The target was the large ribosomal subunit protein uL30 from Methanosarcina barkeri.

Target sequence: MYAIVRLRGQVNVRYTIEDTMKMLRLHKVNHCVLVPENPHFKGMVQKVKDYVAFGKIDANTLAEILENRGRLEGDTRLTEEYIRENTAYDSIQAFAEAVVNGETTLKSVPKLKPVFRLHPPRKGHAGIKRTVQQGGELGDHGDGINALLHKMR

Starting minibinder: GEAEELERQIRALSRQMERVEDRQAEIEKEMAAEYKRLKKESPEAAAEQKEQMRAFARLAMEVNGGFQAQINDLERRKREAEARQ

The predicted pose of the binder on its target:
Amino acid sequence: MYAIVRLRGQVNVRYTIEDTMKMLRLHKVNHCVLVPENPHFKGMVQKVKDYVAFGKIDANTLAEILENRGRLEGDTRLTEEYIRENTAYDSIQAFAEAVVNGETTLKSVPKLKPVFRLHPPRKGHAGIKRTVQQGGELGDHGDGINALLHKMR
Amino acid sequence: GEAEELERQIRALSRQMERVEDRQAEIEKEMAAEYKRLKKESPEAAAEQKEQMRAFARLAMEVNGGFQAQINDLERRKREAEARQ
């Protein structure tokens, strides 16, 4: 399971890149989505790699995002009770583990919004115009995405 | 050509998977509503309903995994066809 966070805005973005961002539902900076690790989504991620941070999200990080940023239609917060009453899972942590393991998807939670509006990272970004390899934030963080997402909770 | 035909198959299978996922979500919603009703009547009946919800989630995961495996194979074949052009 990849998490993808938009880091760069819409100014001077090529039309084809912005179309891919729209398909990913990444309309605004600091928005985050989850996608499966299949060739289709890997291709989409590569098209936008110079505008996003991405990597393999773990269950603890997803649980944290769900707890702090999970929103239902109508902009109410996702709660442990809502998960327990409306899914096969007894907690947000158990649900997050199942999502990361490929056992279920975010769609199994009725009315859950598929895009997370994250907080700007504490202490700022390392650089939004350089890749991770260059000391910045762009592109593939691998497991390091979890540290970034924690700063953006 | 072959790559275009494979792309049409990928799109069709993806749409079928989406419809199946949507139906699964509807069933899960109905099962959750029944669970809430049973909690008011019988802890034993509610517990059994929760176990049925867990069993359905496992079955749904297996079905969805089957769709994804087929889509992945078609995408691999499409890439191979594109490379042969």
């Amino acid at each position: 399971m990849y998490a993808i966070v938009r880091l760069r805005g819409q100014v001077n973005v090529r039309y084809t890149i912005e179309d891919t961002m729209k398909m990913l539902r990444l309309h605004k900076v600091n928005h985050c989505v989850l996608v499966p690790e299949n060739p289709h989504f890997k291709g989409m991620v590569q098209k936008v790699k110079d505008y996003v941070a991405f990597g393999k999200i773990d269950a603890n990080t997803l649980a944290e995002i769900l707890e702090n940023r999970g929103r239902l239609e109508g902009d109410t917060r996702l709660t442990e009770e809502y998960i327990r009453e409306n899914t096969a899972y007894d907690s947000i942590q158990a649900f997050a583990e199942a999502v990361v393991n490929g056992e279920t998807t975010l769609k199994s939670v009725p009315k859950l919004k598929p895009v997370f509006r994250l907080h700007p990272p504490r202490k700022g970004h390392a650089g939004i115009k350089r890749t991770v390899q260059q000391g910045g934030e762009l592109g593939d963080h691998g497991d390091g995405i979890n540290a970034l997402l924690h700063k953006m909770r | 050509g072959e790559a275009e035909e494979l792309e049409r198959q990928i799109r069709a299978l993806s749409r079928q998977m989406e419809r199946v996922e949507d139906r699964q979500a509807e069933i899960e919603k109905e099962m959750a509503a029944e669970y809430k009703r049973l909690k008011k009547e019988s802890p034993e009946a509610a517990a059994e309903q929760k176990e049925q919800m867990r069993a359905f989630a496992r079955l749904a995961m297996e079905v969805n995994g089957g769709f994804q495996a087929q889509i992945n194979d078609l995408e691999r074949r499409k890439r191979e066809a594109e490379a042969r052009q």

All structures and binding effects here are computed predictions, not experimental measurements.

The first candidate made the edits p.Tyr35Arg in helix 1 and p.Met61Lys in helix 2 of the starting binder, which had no reliable placement on the target. The predicted effect was strongly positive, and this became the running best. Arg35 hydrogen-bonded to the target backbone at Arg84 and Thr87, while Lys61 lay against target Glu103. Positive charge probably suited this acidic surface, though neither edit was tested alone.

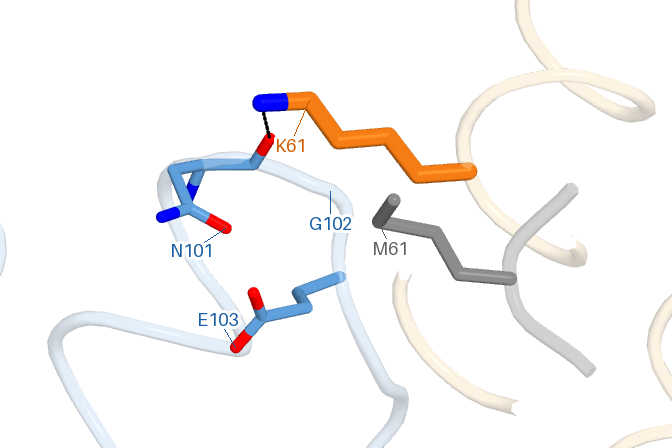
The edit p.Met61Lys, old side chain gray and new orange, with target Asn101, Gly102 and Glu103 in blue. Dashes in these pictures mark polar contacts in a single prediction; the discussion ignores those that don't recur across predictions.

Next came p.Glu21Met, at a position without lasting contact, and p.Lys36Arg, whose lysine touched target Glu85 and hydrogen-bonded to Asn86. The predicted effect was neutral, so neither was kept. Met21 grazed target Thr105, and Arg36 preserved the charge and hydrogen bond, a seemingly conservative swap.

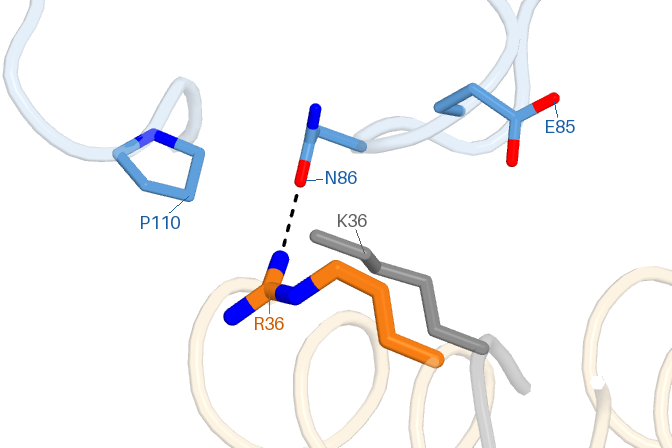
The edit p.Lys36Arg beside target Glu85, Asn86 and Pro110.

The edits p.Ala25Thr and p.Ala57Arg enlarged two alanines resting on target Lys107 and Glu103, respectively. The predicted effect was strongly negative. Thr25 made only glancing contact, Arg57 reached target Ala88, Tyr89 and Glu103, and the binder shifted, losing contacts at Pro39 and Phe41. One or both sites may have lacked room.

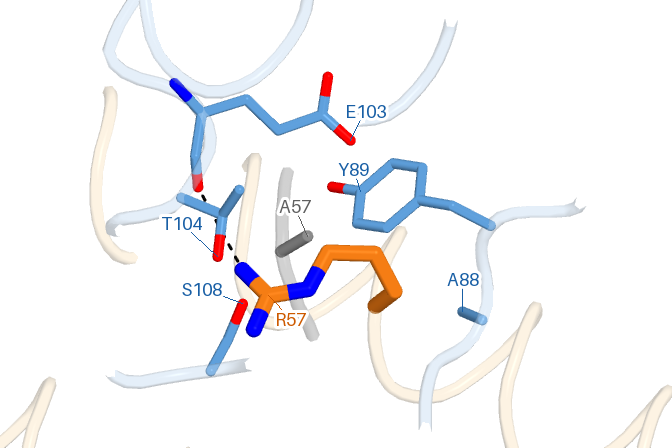
The edit p.Ala57Arg with target Ala88, Tyr89 and Glu103.

Another candidate paired p.Glu28Ala with p.Arg54Lys. Binder Glu28 had hydrogen-bonded to target Thr104 and touched Ser108, while Arg54 bonded to the target's Ala88 backbone and formed a salt bridge with Asp90. The prediction hardly moved. Both replacements only brushed the target, suggesting those bonds were dispensable.

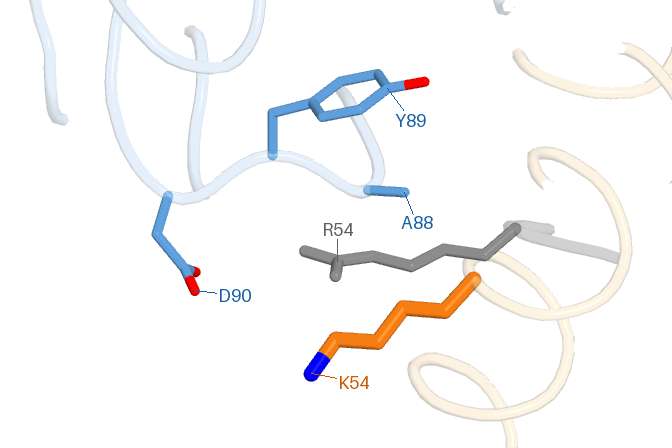
The edit p.Arg54Lys near target Ala88, Tyr89 and Asp90.

The glutamate beside target Thr104 changed again in p.Glu28Asn, alongside p.Glu75Trp, which replaced a contact with target Pro39. A large negative predicted effect followed, with no dependable docking. Since Glu28 had just seemed expendable, the bulky tryptophan was a plausible cause.

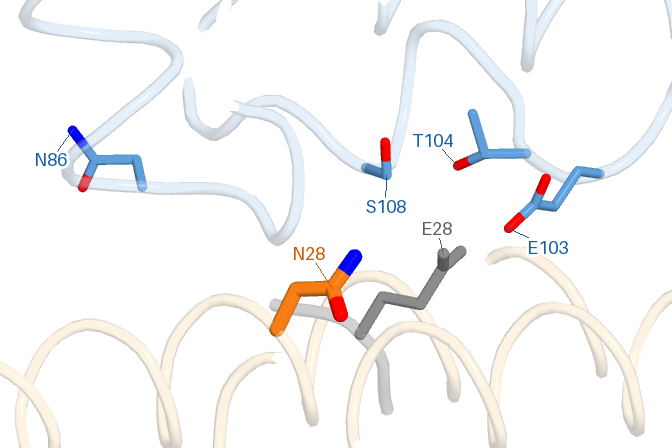
The edit p.Glu28Asn among target Asn86, Thr104 and Ser108.

With p.Asp22Tyr and p.Glu75Ile, hydrophobic residues replaced the binder's salt-bridge partner for target Lys107 and its glutamate against Pro39. The predicted effect was sharply negative, leaving the binder's placement uncertain. Both candidates lacking Glu75 fared badly, hinting that this site preferred a polar residue.

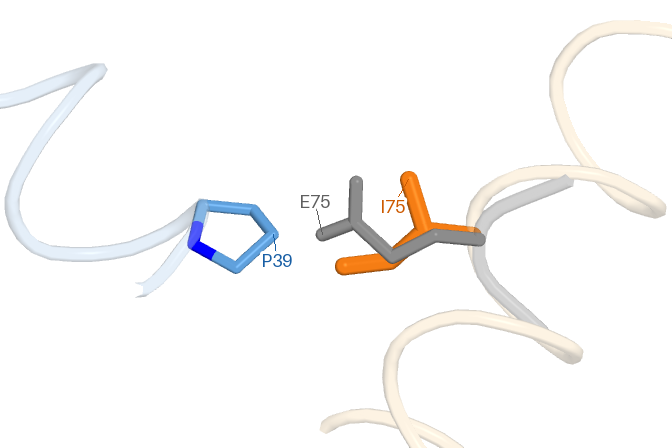
The edit p.Glu75Ile near target Pro39, with the old binder overlaid on the new pose.

The next candidate combined p.Glu28Ala, removing the partner of target Thr104, with p.Pro43Glu, at a helix 2 proline without steady contact. Its predicted effect was strongly negative, and no trustworthy complex emerged. Ala28 had been tolerated earlier, so perhaps the proline helped shape the turn between the helices.

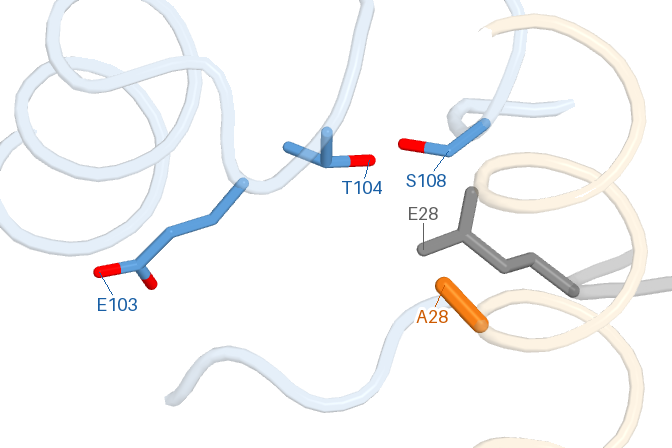
The edit p.Glu28Ala with target Glu103, Thr104 and Ser108.

Two binder lysines changed in p.Lys36Leu and p.Lys50Tyr. The first had contacted target Glu85 and Asn86, and the second had touched Ala88 and paired with Asp90. The predicted effect was heavily negative, with no settled binding position. Removing positive charges beside acidic target residues was a likely reason.

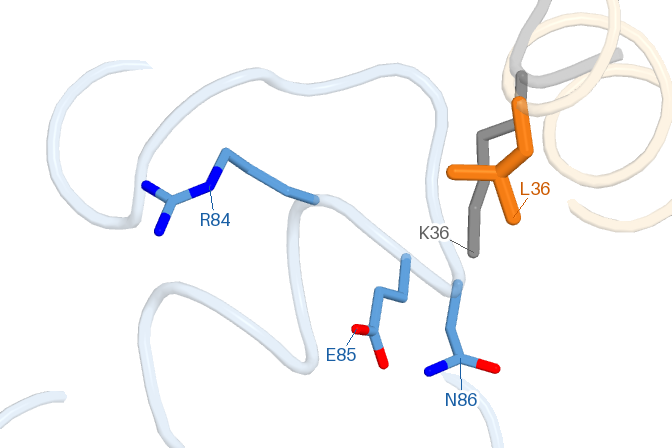
The edit p.Lys36Leu near target Arg84, Glu85 and Asn86, with the old binder overlaid on the new pose.

The partner of target Asp90 was also replaced in p.Lys50His, together with p.Met53Tyr, whose methionine lay over target Thr87 and Ala88. Here the predicted effect was strongly negative, and the binder could not be placed reliably. Short, mostly uncharged histidine probably could not sustain the salt bridge, though the rigid tyrosine may also have fitted poorly.

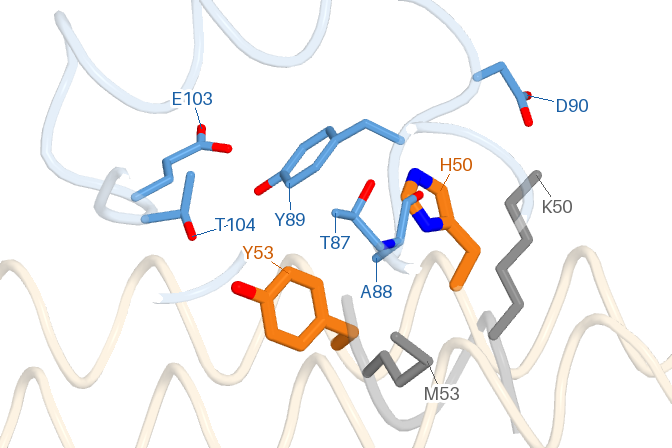
The edits p.Met53Tyr and p.Lys50His beside target Thr87, Ala88 and Asp90.

The edits p.Ala57His and p.Lys61Gln altered two residues leaning on target Glu103. They had a large negative predicted effect and left the docking unresolved. A larger residue at binder position 57 had now accompanied two setbacks, consistent with crowding, although the lost charge at 61 could have contributed.

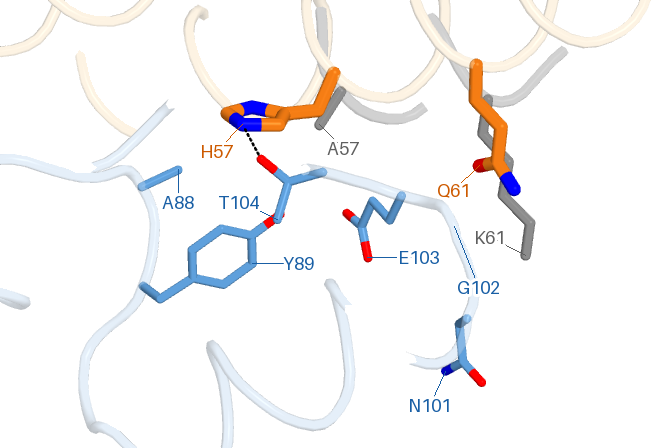
The edits p.Ala57His and p.Lys61Gln around target Tyr89, Gly102 and Glu103.

Then p.Glu18Ile and p.Lys61His changed residues touching target Phe41 and Glu103, respectively. The predicted effect was neutral. Ile18 covered target His40 and Phe41, while His61 touched Gly102 and Glu103 and hydrogen-bonded to the Gly102 backbone. These contacts may have compensated for the lysine's charge.

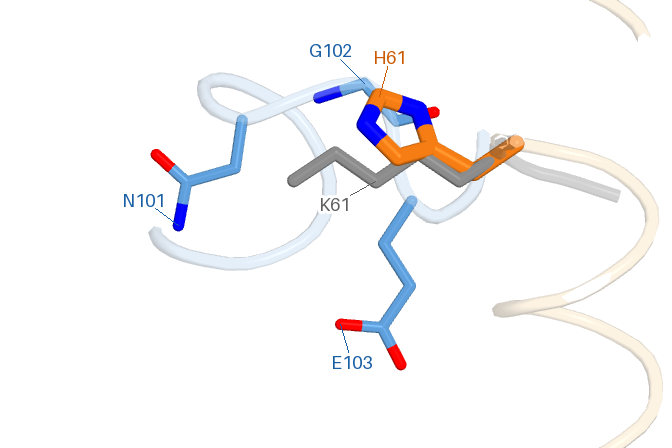
The edit p.Lys61His with target Asn101, Gly102 and Glu103.

In p.Glu26Gln and p.Lys29Leu, the old glutamate had no regular target partner and the lysine lay along target Ser108 and Pro110. The predicted effect was negative. Gln26 stayed free and Leu29 kept the same neighbors, but binder Ala32, Lys36 and Arg54 lost contacts. The edited sites themselves offered no clear explanation.

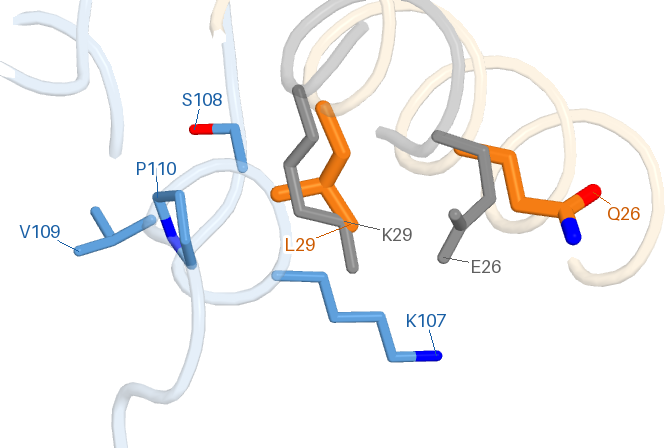
The edits p.Lys29Leu and p.Glu26Gln near target Ser108 and Pro110.

Still building on the first candidate, p.Arg11Met and p.Glu21Met replaced helix 1 residues lacking persistent target contacts. The predicted effect was strongly positive, and both entered the running best. Met11 settled against target Pro39 and His40, Met21 skimmed Thr105, and binder Ser14, Arg15 and Glu18 gained contacts at target Asn38 or His40. Flexible, nonpolar Met11 plausibly suited the two rings; Met21 had appeared earlier without benefit, though with a different partner edit.

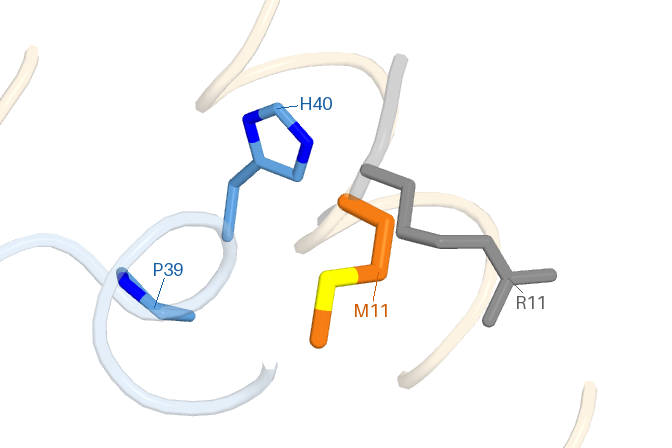
The edit p.Arg11Met beside target Pro39 and His40.

On this background came p.Glu18Leu and p.Asp22Tyr. Binder Glu18 had hydrogen-bonded to target Asn38 and His40 and touched Phe41, while Asp22 paired with Lys107. The prediction was essentially unchanged. Leu18 spread across target Pro36, Asn38, His40 and Phe41, and Tyr22 leaned on Lys107, so packing apparently offset the lost polar bonds.

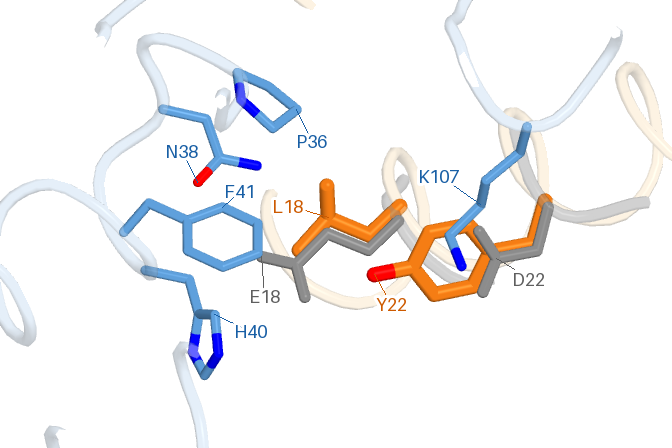
The edits p.Glu18Leu and p.Asp22Tyr with target Asn38, His40, Phe41 and Lys107.

The edits p.Gln9Met and p.Arg15Met replaced an unengaged glutamine and an arginine resting on target His40. Their predicted effect was neutral. Met9 found no partner and Met15 kept the histidine contact, which seemingly needed no charge.

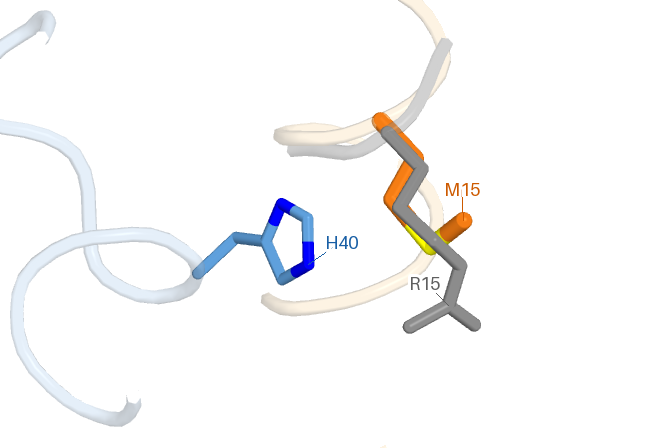
The edit p.Arg15Met next to target His40.

Another candidate joined p.Met17Phe, at a site without stable contact, to p.Lys36Arg, at the lysine bonded to target Asn86. No clear predicted effect resulted. Phe17 stayed off the target, and Arg36 kept the bond and added some packing, apparently too little to matter.

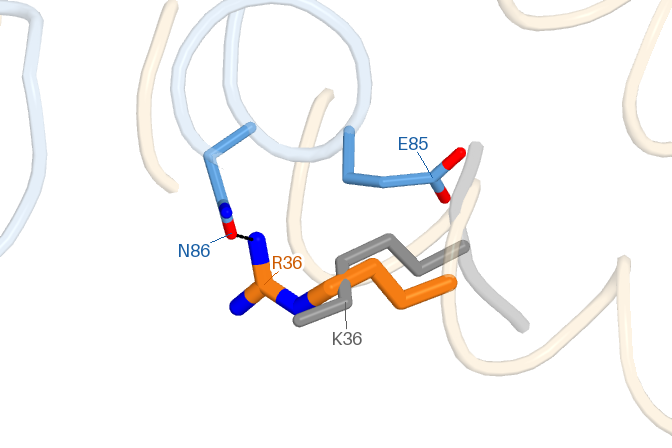
The edit p.Lys36Arg with target Glu85 and Asn86.

The edits p.Glu18His and p.Asp22Glu revisited the hydrogen bonds to target Asn38 and His40 and the salt bridge to Lys107. The predicted effect was neutral. Glu22 retained the bridge, while His18 disengaged, suggesting that the bonds from position 18 were not essential.

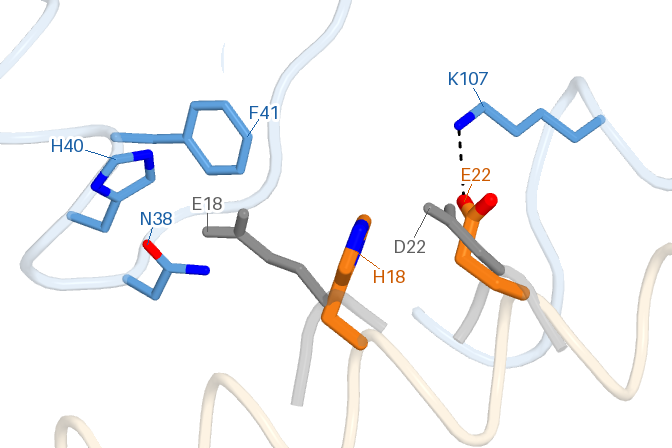
The edits p.Glu18His and p.Asp22Glu near target Asn38, His40 and Lys107.

With p.Ala32Asn and p.Ile71Val, the residues touching target Asn86 and Pro39 changed. The prediction stayed level with the running best. Both contacts survived, and Asn32 added hydrogen bonds to the target backbone at Glu85 and Asn86, perhaps merely replacing bonds to water.

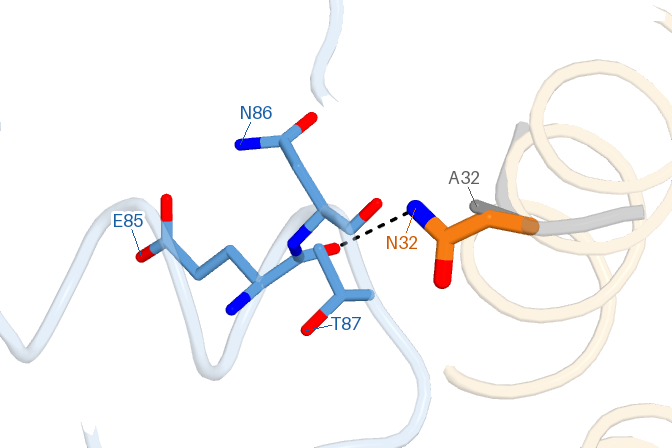
The edit p.Ala32Asn beside target Glu85, Asn86 and Thr87.

The pairing of p.Glu28Ala and p.Lys36Arg replaced residues hydrogen-bonded to target Thr104 and Asn86. The predicted effect was positive, making this the running best. Ala28 and Arg36 only grazed the target, but binder Glu7 gained contact with target Pro39 and Met21 with Thr104 and Thr105, while Glu18 lost its hydrogen bonds. The helix may have settled differently, though the contacts did not explain why these edits helped together and not in earlier pairings.

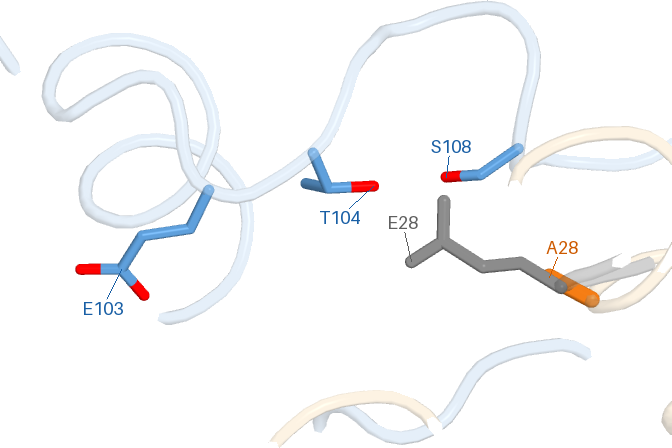
The edit p.Glu28Ala near target Glu103, Thr104 and Ser108.

That candidate was the best overall, predicted to be far better than the start. It carried p.Arg11Met, p.Glu21Met, p.Glu28Ala, p.Tyr35Arg, p.Lys36Arg and p.Met61Lys.

Final sequence: GEAEELERQIMALSRQMERVMDRQAEIAKEMAAERRRLKKESPEAAAEQKEQMRAFARLAKEVNGGFQAQINDLERRKREAEARQ

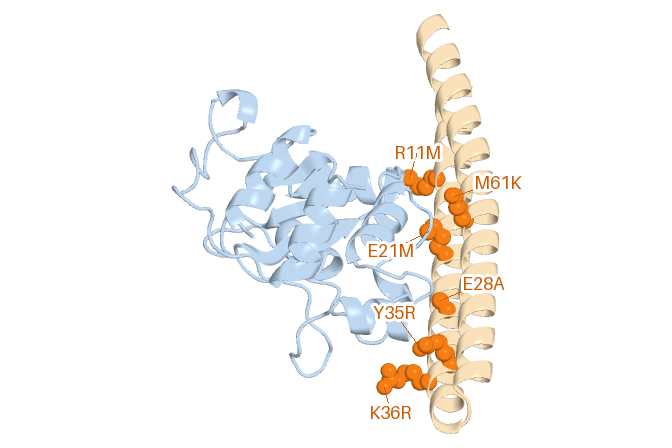
The final complex, with the target pale blue, the binder pale orange and side chains changed from the start as orange spheres.

For this target, the predictions favored long, positively charged binder side chains facing its acidic residues: Arg35 and Lys39 at Glu85, Lys50 and Arg54 at Asp90, and Lys61 at Glu103, with binder Asp22 supplying the opposite charge for target Lys107. They also favored nonpolar packing on the target's loops, with binder Ile10 and Met11 on Pro39, Met21 on Thr104 and Thr105, and Met53 on Thr87 and Ala88. Binder positions 15, 18 and 22 tolerated varied chemistry, and extra hydrogen bonds brought no assured gain.

The predictions disfavored candidates that enlarged binder Ala25 or Ala57, put rings in place of Lys50 or Met53, swapped Lys29 or Lys36 for leucine, made Glu75 hydrophobic or removed Pro43. Because every edit came with a partner, these preferences for individual positions remain inferences.